# Fitting a minibinder to a DUF2147 protein

An arginine stands out in this binding site, its positive charge following directly on a run of tryptophan and phenylalanine rings. It belongs to our target, a DUF2147 domain-containing protein from Brumimicrobium.

Target sequence: MMSFFTFSQSIEGVWETYDDDSGELKSEVKIYIKNGKLYGKIIELHNLDVPLKDALCYLCTDYRKDKHVIGMEIITGLKKSGNDWKADDALLDPNNGKLYDATFWLINDDKLAVRGYVGWFFRTQYWVRK

Starting minibinder, 64 residues: DELEALIEEFRRTQDLTREQARAFAREFMRVARREYGVGDPAATREVYRREFSFGNIRDLRKPQ

This is the structural model for those sequences.
């Protein structure tokens, strides 16, 4: 019996992020599922104002403080809830070292919605599959 | 004006109605005051553009 592959519906993979103003590619984030939870780490940085050796999370306040942004886990332990993945304090912004409550969902096979919250305010970004 | 620019940015980037974007601007100005110490719409817009960037790495400046 031949099984169908449903790769196009998986949230896992490498996702590209782009600057809203310049349109430049800024990073690549590898998203993966481990023990039923969603994780993600930055695997590449592009078009930085500083050398890669200086691309550290200076403003982080936990175990990530002063660590290289390349390889850093910025998406931590989101739980599946219907078609969404959610968790509190699960999305790190390395620019300011702050953690946000997060909701992730696929718009389509190649477009991921990434939403961070402060109170009821939120910002949604759309990442593109590599 | 600067407030209208902030409202328009939320409307466009978050796919909101103008009424919703105005409410967003009000709430985010409150967040910006509380979390970042800024009180005017132009400074608030800069906080929004630079800080809520998740994966979009721009400024990784060493603190003084």

The binder's helices gather around that arginine, target Arg123, and nearby Phe121, while its long C-terminal loop extends across the site. Each variant is compared with the parent, the best design so far. All structures and binding effects here come from computation rather than experiment.

## Variant 1

Changing Thr13 to Asn, Gln14 to Ser and Arg58 to His is predicted to be neutral. Binder position 14 loses its hydrogen bonds to target Thr124, and position 58 its salt bridges to target Asp19 and Asp21. New salt bridges to target Arg115 and Arg123 may compensate. The parent stays.

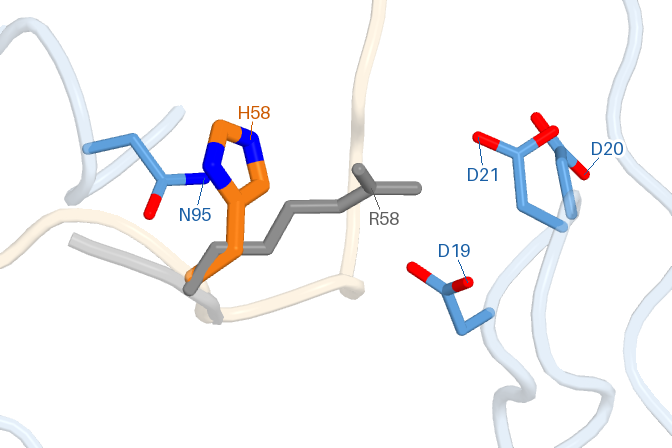
Arg58 to His near target Asp19, Asp21 and Asn95, with the old side chain gray, the new one orange and target residues blue. Dashes in these pictures mark polar contacts in a single prediction; only those that persist from model to model count as bonds in the text.

## Variant 2

With Gln14 to Leu, Tyr48 to Val and Phe52 to Val, the design is less likely to bind, by the model. All three original residues lie against target Arg123, so the mutations may strip away its packing. The variant's placement is too uncertain to tell.

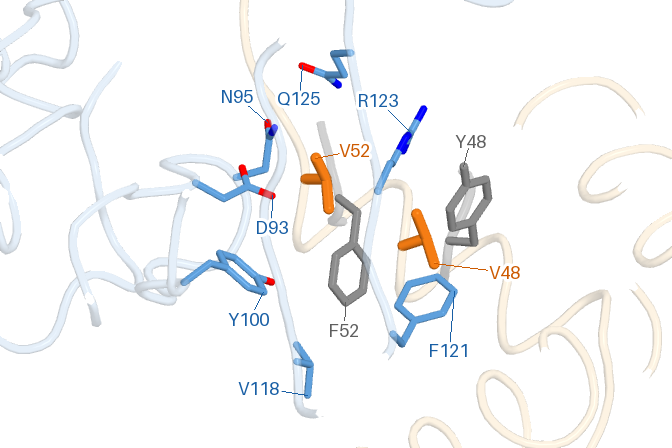
Phe52 to Val and Tyr48 to Val, overlaid on the parent's pose near target Tyr100, Phe121 and Arg123.

## Variant 3

Gln14 to Asp with Phe28 to Glu is predicted to be strongly deleterious. In the parent, Gln14 hydrogen-bonds to target Thr124 and Phe28 rests on target Phe121. No reliable complex emerges, though a carboxylate is plausibly a poor partner for that nonpolar ring.

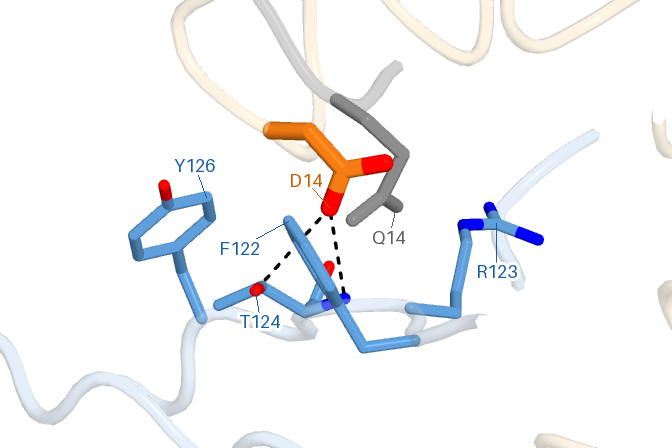
Gln14 to Asp beside target Phe122, Arg123 and Thr124.

## Variant 4

Mutating Tyr48 to Trp and Gly55 to Arg makes binding far less likely, by the model. The parent's Gly55 backbone hydrogen-bonds to target Thr17 and Ser27, perhaps leaving little room for a side chain. Tryptophan could also crowd target Arg123, but there is no dependable structure to check.

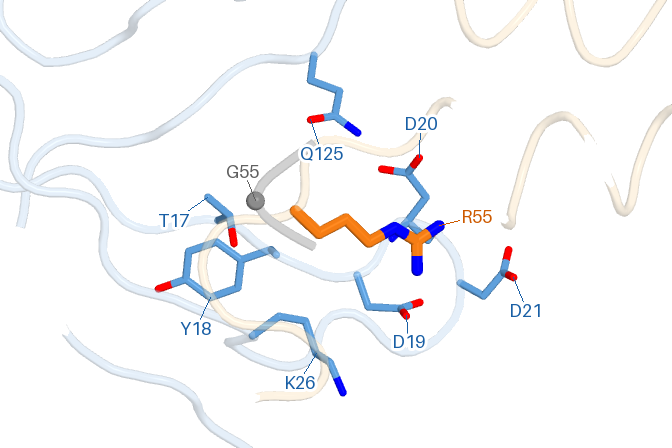
Gly55 to Arg, overlaid on the parent's pose near target Thr17, Asp19 and Gln125.

## Variant 5

The pair Glu35 to Tyr and Tyr36 to Glu is predicted to be highly deleterious. Binder Glu35 only grazes target Lys98, whereas Tyr36 leans on it and hydrogen-bonds to target Tyr100. Losing that tyrosine may be the greater cost, although the new contacts are unresolved.

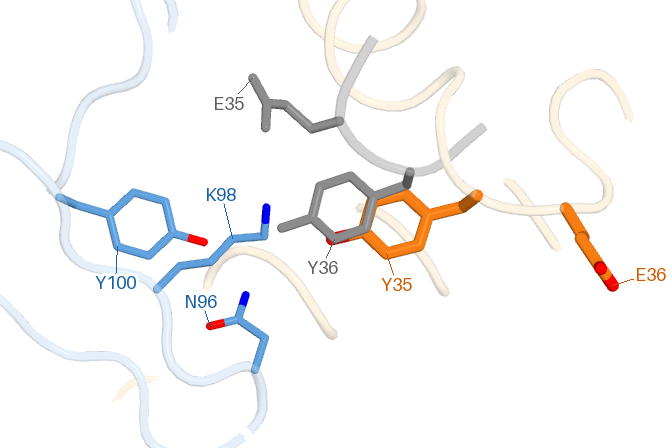
Tyr36 to Glu and Glu35 to Tyr, overlaid on the parent's pose near target Lys98 and Tyr100.

## Variant 6

Val31 to Ala is predicted to be beneficial. Valine touches target Val118, while alanine meets target Phe121. Binder Phe52 gains contact with target Tyr117, and binder Ser53 adds hydrogen bonds to target Asp93 and Asn95. The smaller side chain may let the binder settle differently. This becomes the parent.

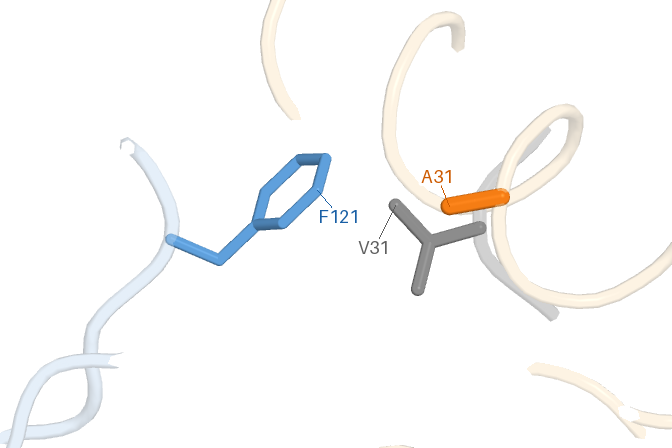
Val31 to Ala beside target Phe121, with the old binder overlaid on the new pose.

## Variant 7

On its own, Phe52 to Val leaves the design far less likely to bind, by the model. The parent's ring nestles among target Tyr100, Gly116 to Val118, and Phe121 to Arg123. Valine is probably too short to fill this space, and the variant finds no convincing fit.

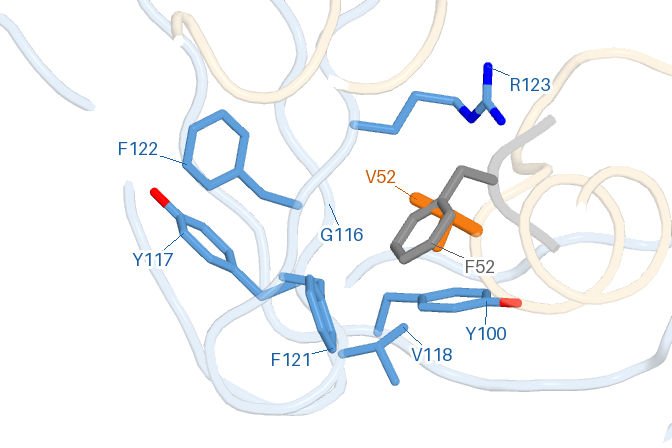
Phe52 to Val among target Tyr100, Val118, Phe121 and Arg123.

## Variant 8

Together, Gln14 to Pro, Tyr48 to Phe and Arg61 to Lys are predicted to be deleterious. Proline gives up the hydrogen bonds to target Thr124, and phenylalanine, lacking a hydroxyl, loses the bond to target Phe122's backbone. Either loss could matter, while binder position 61 stays peripheral.

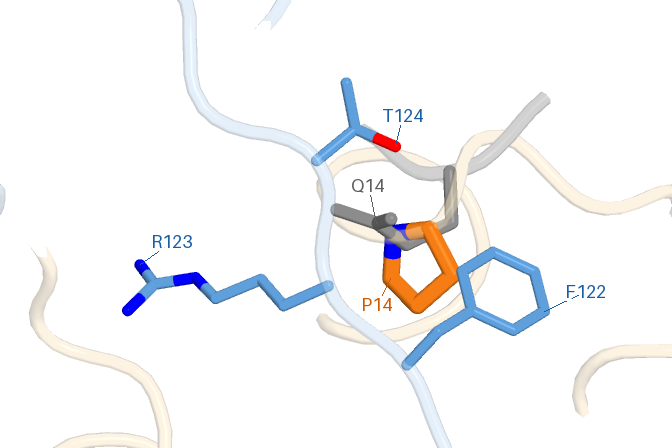
Gln14 to Pro beside target Phe122, Arg123 and Thr124.

## Variant 9

A design carrying Phe24 to His, Glu51 to Thr and Phe52 to Met is less likely to bind, by the model. Methionine keeps the ring's packing partners but may fit them less snugly. The binder also loses a salt bridge to target Lys98, and its Glu27 and Ala31 leave target Phe121, so no single cause stands out.

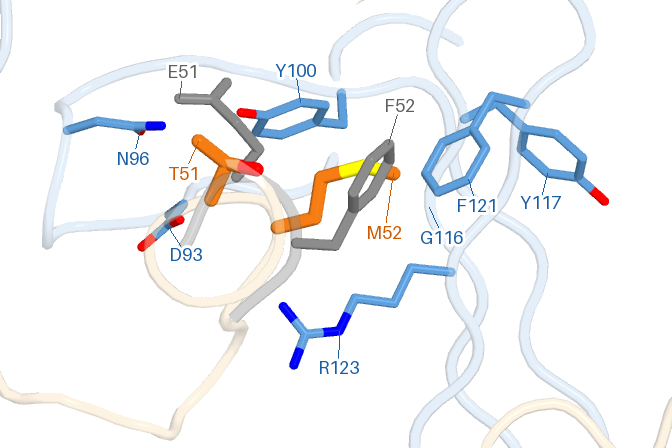
Phe52 to Met and Glu51 to Thr near target Tyr100, Phe121 and Arg123.

## Variant 10

Combining Phe28 to His, Leu60 to Met and Arg61 to Gln is predicted to be severely deleterious. In the parent, Phe28 meets target Phe121, and Leu60 sits against target Ala55, Val69 and Pro94. Either hydrophobic patch may suffer, but the variant cannot be placed reliably.

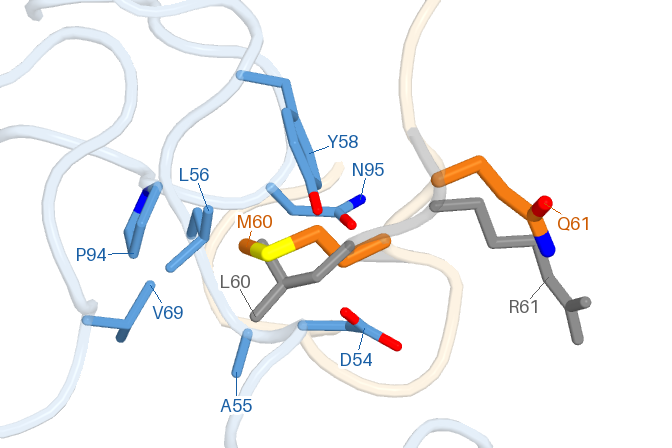
Leu60 to Met and Arg61 to Gln near target Ala55, Tyr58, Val69 and Pro94.

## Variant 11

With Glu51 to Arg and Asp59 to Tyr, binding becomes more likely, by the model. Arginine trades the salt bridge with target Lys98 for packing against Lys98, Tyr100 and Val118, plus added hydrogen bonding. Tyrosine keeps the backbone bond to target Asn95 and now lies against it too. These gains may outweigh placing like charges together. Both mutations carry forward.

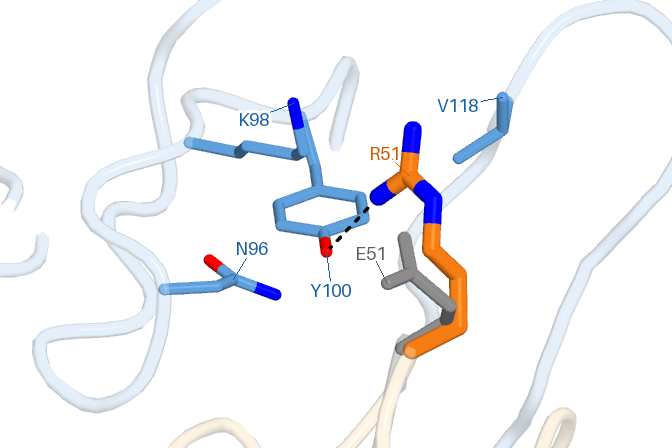
Glu51 to Arg near target Asn96, Lys98, Tyr100 and Val118.

## Variant 12

Ala31 to Val plus Ile57 to Pro is predicted to be deleterious. Isoleucine reaches target Ile42, Leu45 and Pro94, but proline retains only Leu45. Valine still touches target Phe121, yet it reverses an earlier favorable mutation, so both may contribute.

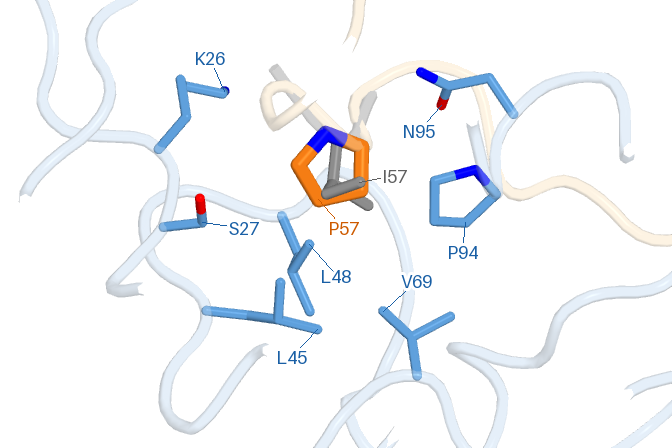
Ile57 to Pro near target Leu45, Val69 and Pro94.

## Variant 13

Together, Arg11 to Ala, Asp40 to Asn and Thr44 to Val are predicted to be beneficial. None of these positions consistently touches the target, before or after. Elsewhere, packing is gained at target Phe122 and Arg123 and lost at Trp120 and Thr124. The contacts do not explain the result. This is the new parent.

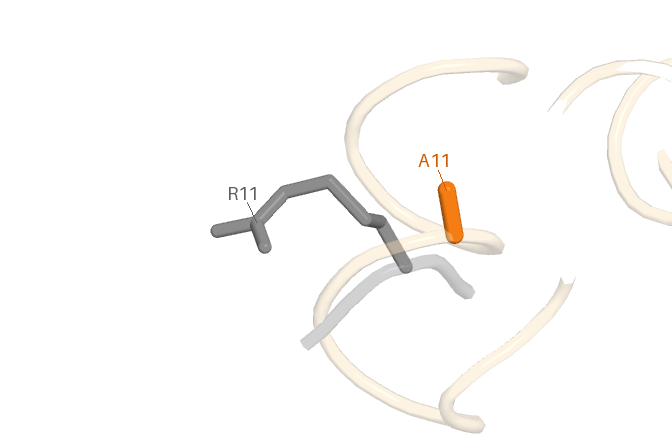
Arg11 to Ala, with no target residue close enough to draw.

## Variant 14

Asn56 to Leu makes the design less likely to bind, by the model. Leucine touches more of the target but loses the hydrogen bond to target Asp19, and binder Arg58 loses its salt bridge to target Asp21. This acidic loop appears to prefer a polar partner.

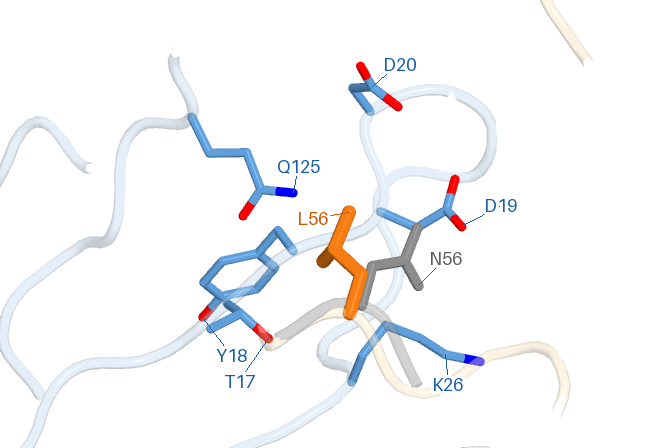
Asn56 to Leu near target Thr17, Asp19, Lys26 and Gln125.

## Variant 15

Changing Glu46 to Lys, Phe54 to Arg and Leu60 to Phe is predicted to be strongly deleterious. The parent's Phe54 lies against target Leu91, Tyr100 and Gly116, where arginine might bury a charge. A ring could also overfill binder Leu60's niche. No trustworthy arrangement emerges to test either idea.

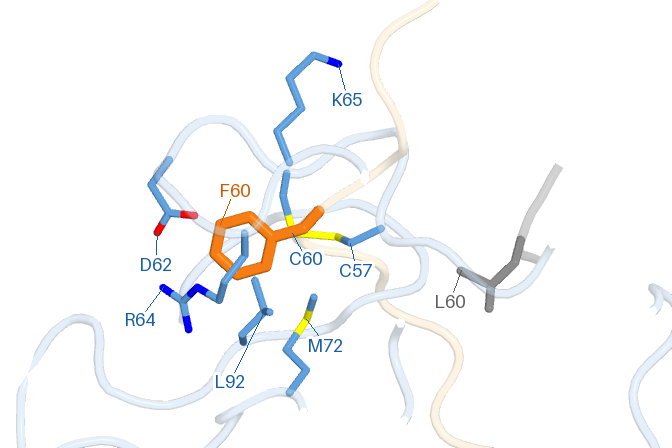
Leu60 to Phe, overlaid on the parent's pose, with target Cys57, Cys60, Met72 and Leu92.

## Variant 16

Glu46 to Asp leaves the design about as likely to bind, by the model. The shorter side chain withdraws from the like-charged target Asp21 without forming a lasting contact, suggesting that this repulsion costs little. The parent stays.

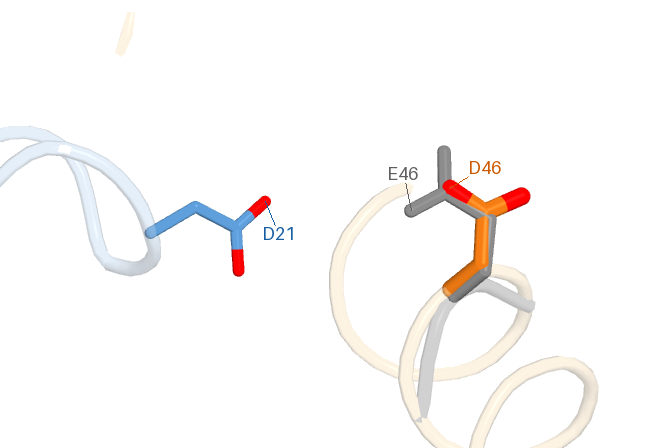
Glu46 to Asp near target Asp21.

## Variant 17

Tyr48 to Asp is predicted to be highly deleterious. Tyrosine lies along target Arg123 and hydrogen-bonds to target Phe122's backbone. Aspartate yields no credible complex, suggesting that an opposite charge cannot replace the ring and its reach.

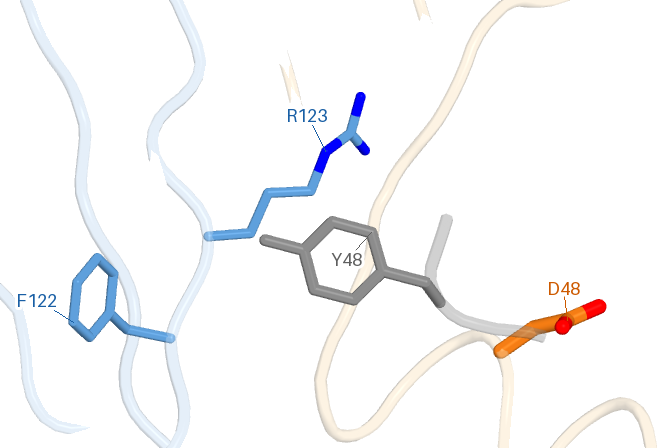
Tyr48 to Asp, overlaid on the parent's pose beside target Phe122 and Arg123.

## What this target wants

The best design is variant 13, which is far more likely to bind than the start, by the model. It carries Arg11 to Ala, Val31 to Ala, Asp40 to Asn, Thr44 to Val, Glu51 to Arg and Asp59 to Tyr.

Final sequence: DELEALIEEFARTQDLTREQARAFAREFMRAARREYGVGNPAAVREVYRRRFSFGNIRYLRKPQ

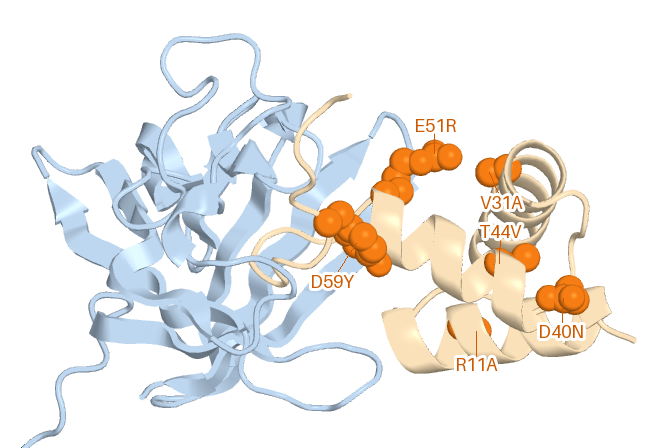
The final complex, with the target pale blue, the binder pale orange and side chains that differ from the start as orange spheres.

The predictions favor aromatic residues around target Phe121 and Arg123, most clearly binder Phe52 and Tyr48. They also favor a small alanine at binder position 31 and a hydrogen-bonding asparagine at 56, facing target Asp19.

Evidence from combined mutations is less direct. It supports keeping the binder's hydrophobic Phe28, Phe54, Ile57 and Leu60, along with Tyr36 and the compact Gly55, and adopting Arg51 and Tyr59 as a pair.

By the same predictions, avoid replacing the central rings with short side chains, putting charges into hydrophobic contacts, or trading the hydrogen bond at the target's acidic loop for nonpolar bulk.